The target was the ribosomal silencing factor RsfS from Elusimicrobiota. Its binding site spanned strands, helices and loops, mixing hydrophobic side chains with polar and charged ones.

Target sequence: MTKIDFFTLAIKAAEIADDKKAVDTIILDIRGVTAIANYFVITTAFSTPQINAISLGIEKIFKEQDIKPLRKDGVSSSSWRVIDYGGIVIHVMSPGIRESYKLEKLWENAKIIEPKILKVKSKKTDCRH

The starting design was an 85-residue minibinder that met this site with two helices: QFSEEQKRFVKKLLRNMLELFKRFLRRRRALRASGGSEEELEDVDFGIAILKMYYRRLKKFAEENFPDDEEIRRLIREVDEVLAQ

Modelled complex:
Amino acid sequence: MTKIDFFTLAIKAAEIADDKKAVDTIILDIRGVTAIANYFVITTAFSTPQINAISLGIEKIFKEQDIKPLRKDGVSSSSWRVIDYGGIVIHVMSPGIRESYKLEKLWENAKIIEPKILKVKSKKTDCRH
Amino acid sequence: QFSEEQKRFVKKLLRNMLELFKRFLRRRRALRASGGSEEELEDVDFGIAILKMYYRRLKKFAEENFPDDEEIRRLIREVDEVLAQ
């Protein structure tokens, strides 16, 4: 039985988004209310094709690990994509959607983890300044 | 059963959801009044639908675990009233 580490999946989703040139990626730690999710990944993309590429990239990698979305109903938008894996929920949003609705304000008291900071620490450690 | 920290988190989340529902609904009203594009209307409607999904999960959790908390009941009532419009 495979143990699902949702934090590791959140980091992986953020890495895929960054590889697809998304910006302003954050991870929200919401484990205080487990009925909704453990982590949210929120990232910004600038076009529908980029949103699709990020979403498909995440889905492909998670499927290879036998991780399927809990829900993938017909509610969709060309500027806003949500992928719900239960313990992790991924939002890929256009800049306009992200700024206008500020959905991350919903989680304002959650711990914010910026994956780019983690990548900088990893590179610094590897490069030894 | 659940810590006071979780109860405070749920209350904060409900307050934030109430404000976001009001914001989304105000945005939808403005788009309808100004003749906003179909894409813009679809985006706000999608956002409302996603927020309702989260609220439904949070409401169920809160009612099951904090049924006697007066502020949580008040916040749930307020959100339900906004959604009943």
């Amino acid at each position: 039985m495979t143990k699902i580490d949702f934090f590791t999946l959140a980091i992986k989703a953020a890495e895929i988004a960054d590889d697809k040139k998304a910006v302003d990626t954050i991870i929200l730690d919401i484990r205080g209310v487990t009925a909704i999710a453990n982590y949210f990944v929120i990232t910004t993309a600038f076009s529908t094709p980029q949103i699709n590429a990020i979403s498909l990239g995440i889905e492909k990698i998670f499927k290879e690990q036998d991780i399927k979305p809990l829900r993938k109903d017909g509610v969709s938008s060309s500027s806003w994509r949500v992928i719900d894996y239960g313990g992790i929920v991924i939002h890929v949003m256009s800049p306009g959607i992200r700024e206008s609705y500020k959905l991350e304000k919903l989680w304002e008291n959650a711990k914010i983890i910026e994956p780019k900071i983690l990548k900088v620490k990893s590179k610094k450690t590897d490069c030894r300044h | 059963q659940f810590s006071e920290e979780q109860k405070r988190f749920v209350k904060k989340l409900l307050r934030n959801m109430l404000e976001l529902f009001k914001r989304f609904l105000r945005r939808r009203r403005a788009l309808r009044a100004s003749g906003g594009s179909e894409e813009e209307l679809e985006d706000v409607d999608f956002g409302i639908a996603i927020l309702k999904m989260y609220y439904r999960r949070l409401k169920k959790f809160a009612e099951e675990n904090f049924p006697d908390d007066e502020e949580i009941r008040r916040l749930i009532r307020e959100v339900d009233e906004v959604l009943a419009q």

All structures and binding outcomes here were predicted computationally, and none was measured. Each candidate was built on the best design so far, the incumbent, and compared with it.

With M17Y, F24Y and L58I installed, the first candidate was predicted to be an inferior binder. Binder positions 17 and 58 kept their partners, target Leu106 and Ile36. The new Tyr24 hydrogen-bonded to target Ser100 but gave up the phenylalanine's contact with target Trp80, possibly a poor trade, though no substitution was isolated.

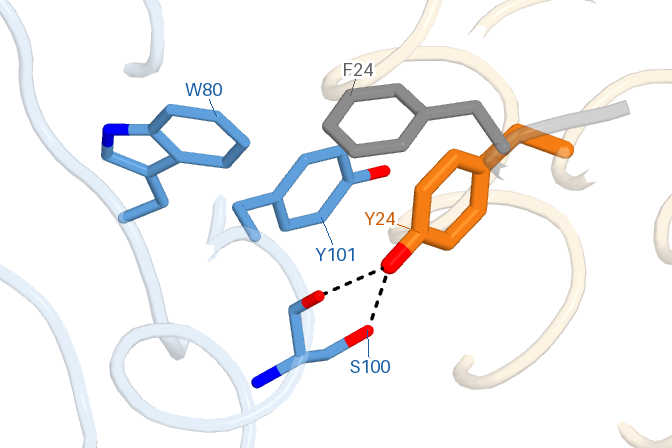
F24Y beside target Trp80, Ser100 and Tyr101, with the old side chain gray, the new one orange and target residues blue. Only one of the repeated predictions is pictured each time, with dashes for its possible hydrogen bonds; some don't hold up in repeat predictions, and the text doesn't count them.

Versus the incumbent, D43I, Y54I and F61D bound worse in the prediction. The binder's Ile54 still reached target Phe40 but lost Val89 and the hydrogen bond to His91. Binder Asp61 gave up the ring's packing against target Val33 and Ala35, and position 43 lost its bond to target Ser77.

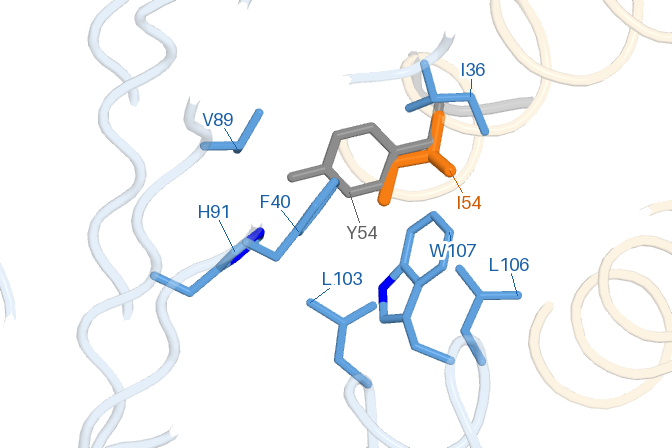
Y54I among target Phe40, Val89, His91, Leu106 and Trp107.

The M17L variant's affinity was estimated to be close to the incumbent's. Leucine rested against target Leu106 just as methionine had, suggesting that either hydrophobic chain served. Methionine stayed.

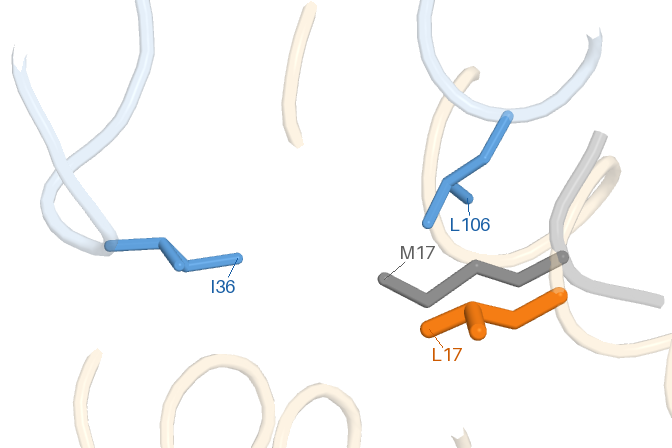
M17L near target Ile36 and Leu106.

Judged against the incumbent, G47L conferred diminished predicted binding. Glycine had only grazed target Trp80, whereas leucine pressed against both Trp80 and Tyr101. Meanwhile, binder Asn16 lost its hydrogen bond to the backbone of target Leu106, so the added bulk may have shifted how the helices sat.

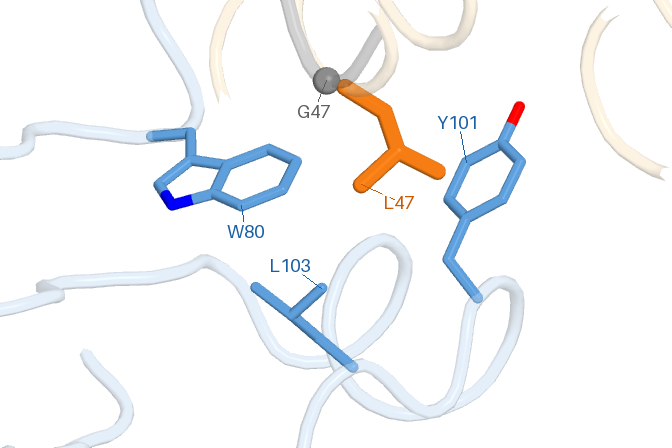
G47L beside target Trp80, Tyr101 and Leu103.

Per the model, Q6F, E39G and R57H probably lowered affinity greatly. The binder could not be placed reliably, leaving its new contacts unknown. The original residues had hydrogen-bonded to target Gly32, Ser79 and Ile36, respectively, and the arginine had also formed a salt bridge with target Asp84.

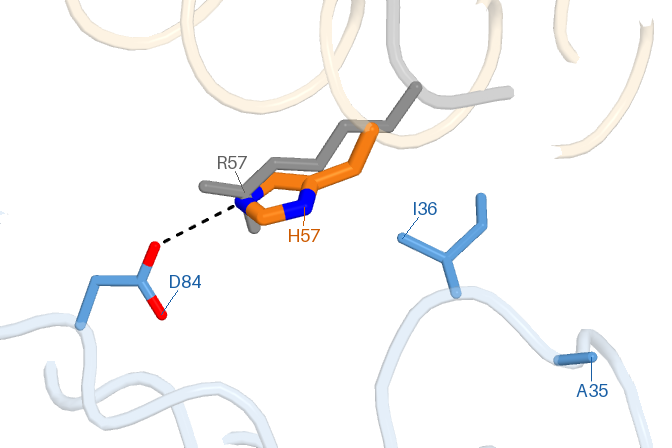
R57H with target Ala35, Ile36 and Asp84.

Swapping in E39L left predicted binding about level with the incumbent's, and it was not kept. The hydrogen bond to target Ser79 disappeared and leucine merely brushed target Ser78, so that bond seemed dispensable.

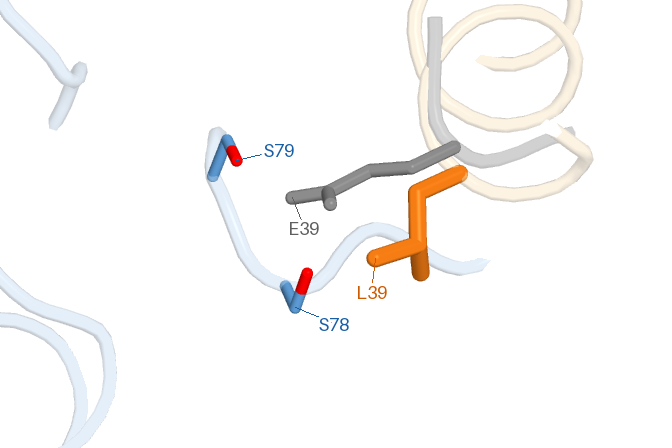
E39L near target Ser78 and Ser79.

With N16Y, G47Y and L58F installed, the design was modelled as an inferior binder. Its Tyr47 lay against target Trp80 and Tyr101, perhaps crowding them as leucine may have done. Binder position 16 lost its hydrogen bond to target Leu106, and binder Phe58 scarcely reached target Ile36 despite its larger size.

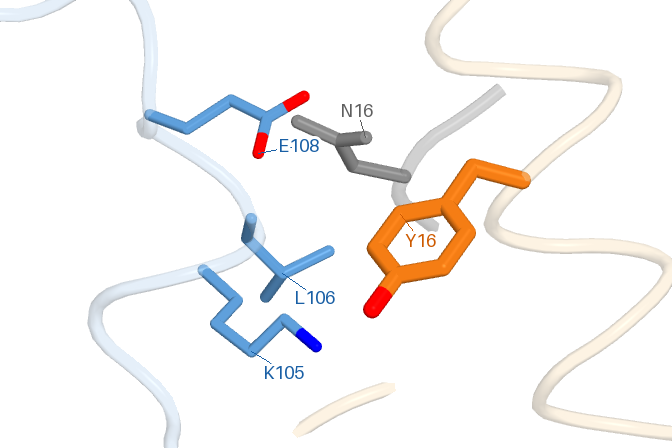
N16Y beside target Lys105, Leu106 and Glu108.

Versus the incumbent, L20F was predicted to bind better. In the first helix, leucine had contacted only target Leu106, while phenylalanine also reached Lys102 and Lys105. Lysine's long hydrocarbon stem can support a ring, which may explain the gain. Binder Arg23 and Arg27 also gained hydrogen bonds to target Tyr101. L20F was carried forward.

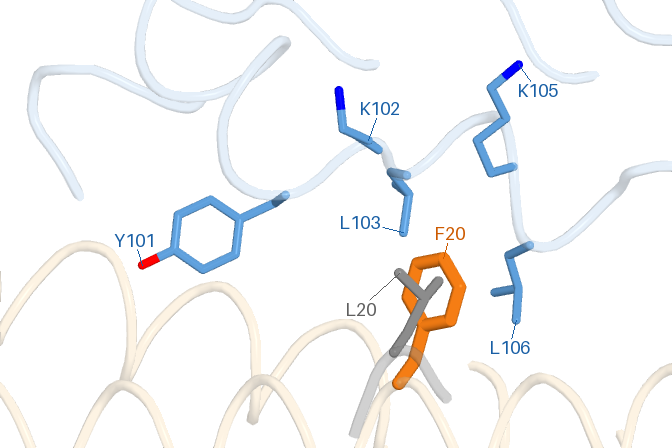
L20F with target Lys102, Lys105 and Leu106.

The affinity of the M17E, F24L and R27T variant was estimated to be far lower than the new incumbent's. Binder Glu17 put a charge against target Leu106, plausibly a costly place to shed water. Binder Leu24 still touched target Tyr101, but position 27 lost both its packing and its hydrogen bond there.

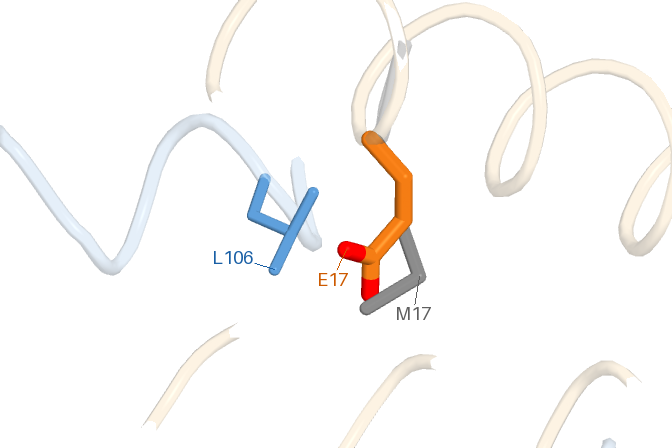
M17E beside target Leu106.

Judged against the incumbent, K12E, R27E and Y54W conferred diminished computed binding. The charge reversals removed the salt bridge to target Glu108 and the arginine's hold on target Tyr101. Binder Trp54 retained target Phe40 but lost the tyrosine's other partners, including its hydrogen bond to His91.

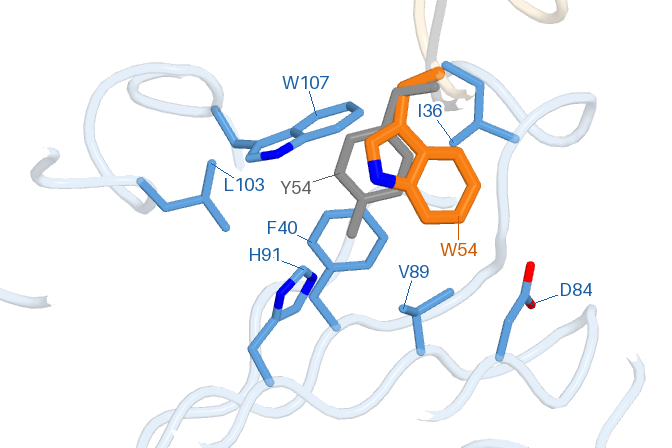
Y54W among target Ile36, Phe40, His91 and Trp107.

Per the model, V10T, E42D and G47A probably boosted affinity. Binder position 10 made no lasting contact, and position 42 only skimmed target Ser76, before and after. In the second helix, Ala47 settled against target Trp80 and Tyr101, and the backbone of binder Val44 gained a hydrogen bond to that tyrosine. A methyl group may have fitted where larger groups crowded, although alanine was never tested alone. All three substitutions were kept.

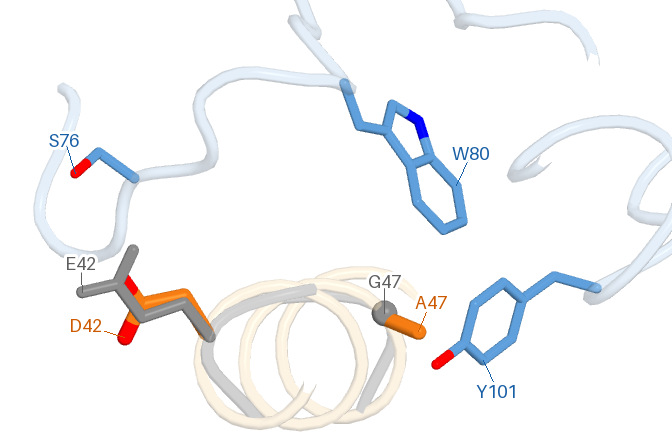
G47A and E42D with target Ser76, Trp80 and Tyr101.

Swapping in D43E, F46V and Y54V gave a much weaker predicted binder. Binder Val46 held target Val75 and Trp80 but lost Ser76, Ser77 and Val82, while binder Val54 reached only target Trp107. Position 43 moved its hydrogen bond to target Ser79. Shrinking two broadly engaged rings was the likeliest cause.

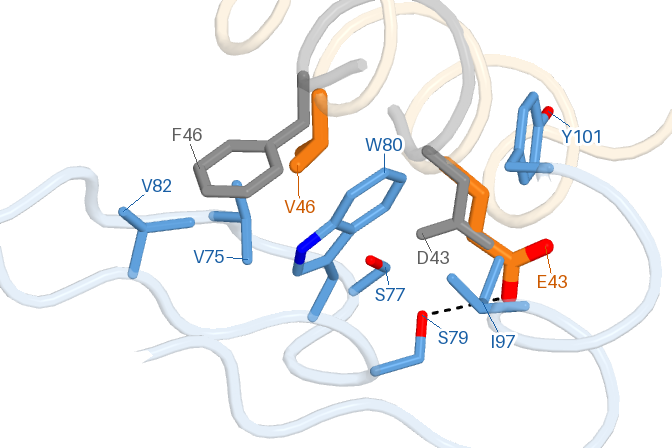
F46V and D43E near target Val75, Ser77, Ser79, Trp80 and Val82.

With F9G installed, the design came out as a roughly equivalent binder in the model. The ring had lain against target Val33 and Asn109, and glycine kept only a faint touch on Val33. Those contacts apparently added little, but phenylalanine stayed.

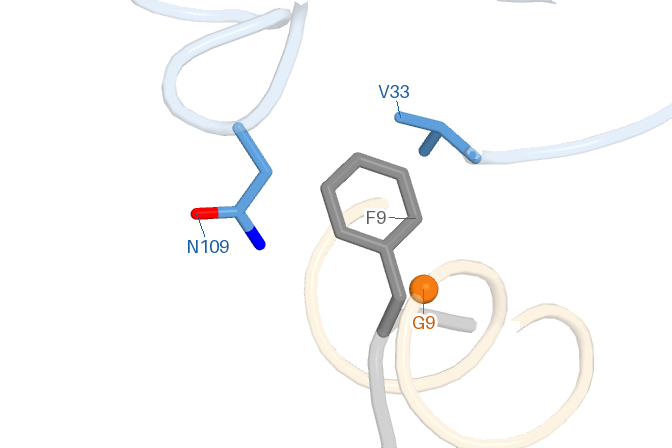
F9G beside target Val33 and Asn109.

Versus the incumbent, K12Q was expected to bind about equally well, and it was not adopted. Glutamine gave up the salt bridge to target Glu108, which perhaps contributed little because water competes for such charges.

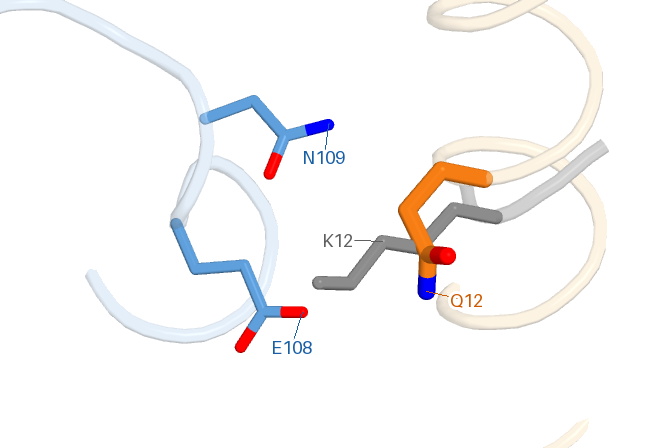
K12Q near target Glu108 and Asn109.

The affinity of the N16K, A47Y and I50W variant was estimated to be lower than the incumbent's. Binder Lys16 gained a salt bridge to target Glu108, Trp50 a hydrogen bond to target Asp73, and Tyr47 a contact with target Leu103. However, binder Arg27 let go of target Tyr101, and binder Asp43 lost its bond to target Ser77. The extra bulk may have displaced existing interactions.

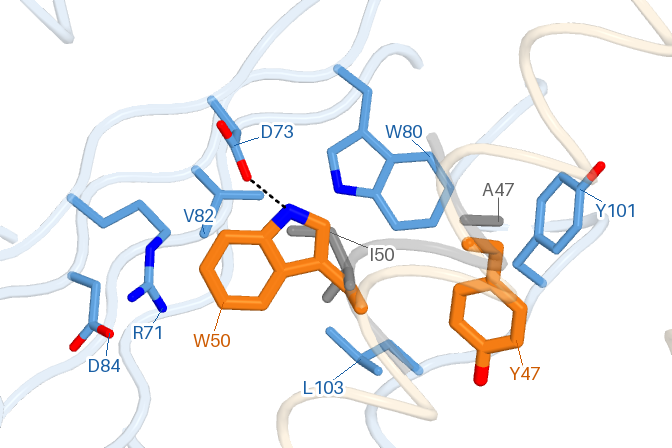
I50W and A47Y among target Arg71, Asp73, Trp80, Tyr101 and Leu103.

Judged against the incumbent, F9M, F20A and L51E conferred sharply diminished predicted binding. Binder Met9 preserved the old contacts, but Ala20 no longer reached target Lys105 or Leu106. Binder Glu51 hydrogen-bonded to target Tyr101, while binder Val44 lost its hold there. The missing ring and a charge in hydrophobic surroundings were both plausible causes.

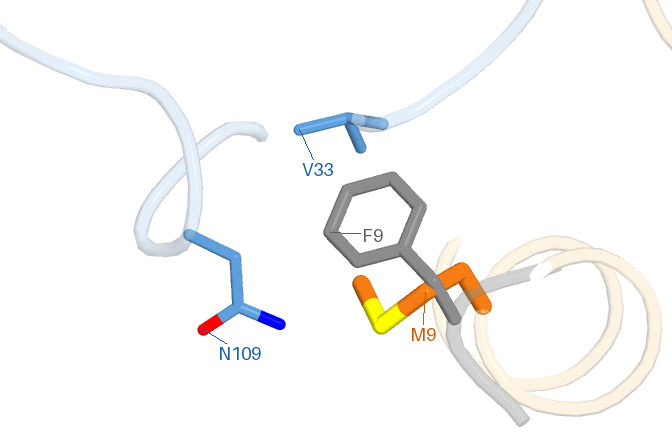
F9M beside target Val33 and Asn109.

Per the model, D43I, M53E and F61W probably boosted affinity, and all three were kept. Binder Ile43 traded a hydrogen bond to target Ser77 for hydrophobic contact with Val75 and Tyr101, while retaining Ile97. Binder Glu53 sat loosely near target Arg71, a complementary charge, and binder Trp61 kept the contact with target Ala35. D43I had also appeared in a losing candidate, alongside Y54I and F61D, so its own share remained uncertain.

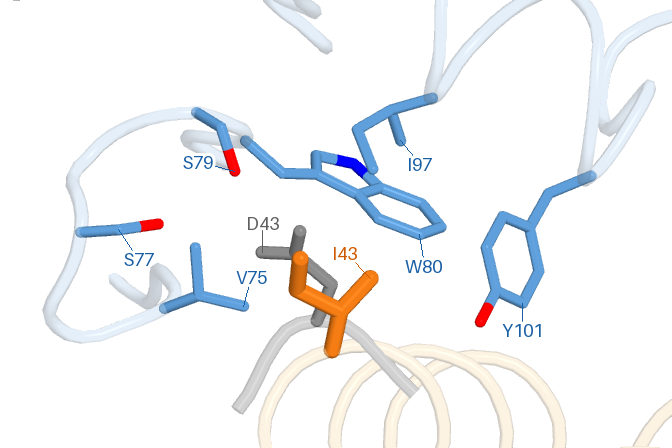
D43I among target Val75, Ser77, Ile97 and Tyr101.

That candidate was the best overall, with predicted binding far better than the start's. It carried V10T, L20F, E42D, D43I, G47A, M53E and F61W.

Final sequence: QFSEEQKRFTKKLLRNMLEFFKRFLRRRRALRASGGSEEELDIVDFAIAILKEYYRRLKKWAEENFPDDEEIRRLIREVDEVLAQ

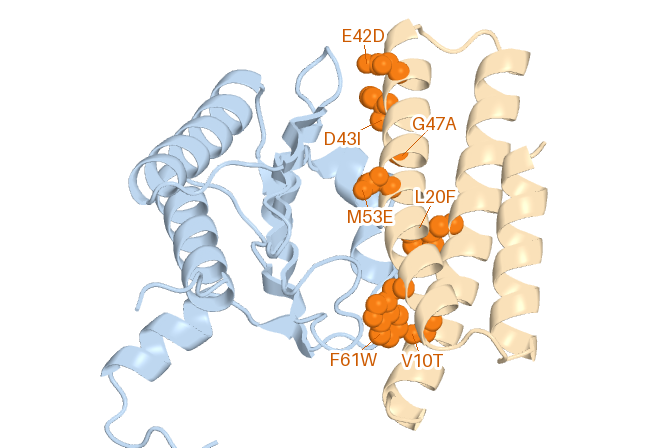
The final complex, with the target pale blue, the binder pale orange and side chains that differ from the start as orange spheres.

For this target, the predictions favored hydrophobic side chains sized to their surroundings. On the binder's first helix, the clearest case was phenylalanine at 20, against target Lys102, Lys105 and Leu106. Methionine or leucine suited 17, and the best design kept its Phe24 and Arg27 against target Tyr101. On the second helix, the predictions favored alanine at 47 beside target Trp80 and Tyr101, phenylalanine at 46 across target Val75, Trp80 and Val82, and tyrosine at 54 bonded to target His91. Isoleucine at 43, arginine at 57 facing target Asp84 and an aromatic ring at 61 completed the pattern, though most of these preferences came from grouped substitutions.

The changes to avoid, by the same predictions, were bulk at binder position 47, small replacements for the rings at 20, 46 and 54, and, more tentatively, acidic residues at 17 or 51 and the loss of arginine at 27. Binder positions 9, 12 and 39 each gave up contacts with little predicted effect and looked freer to vary.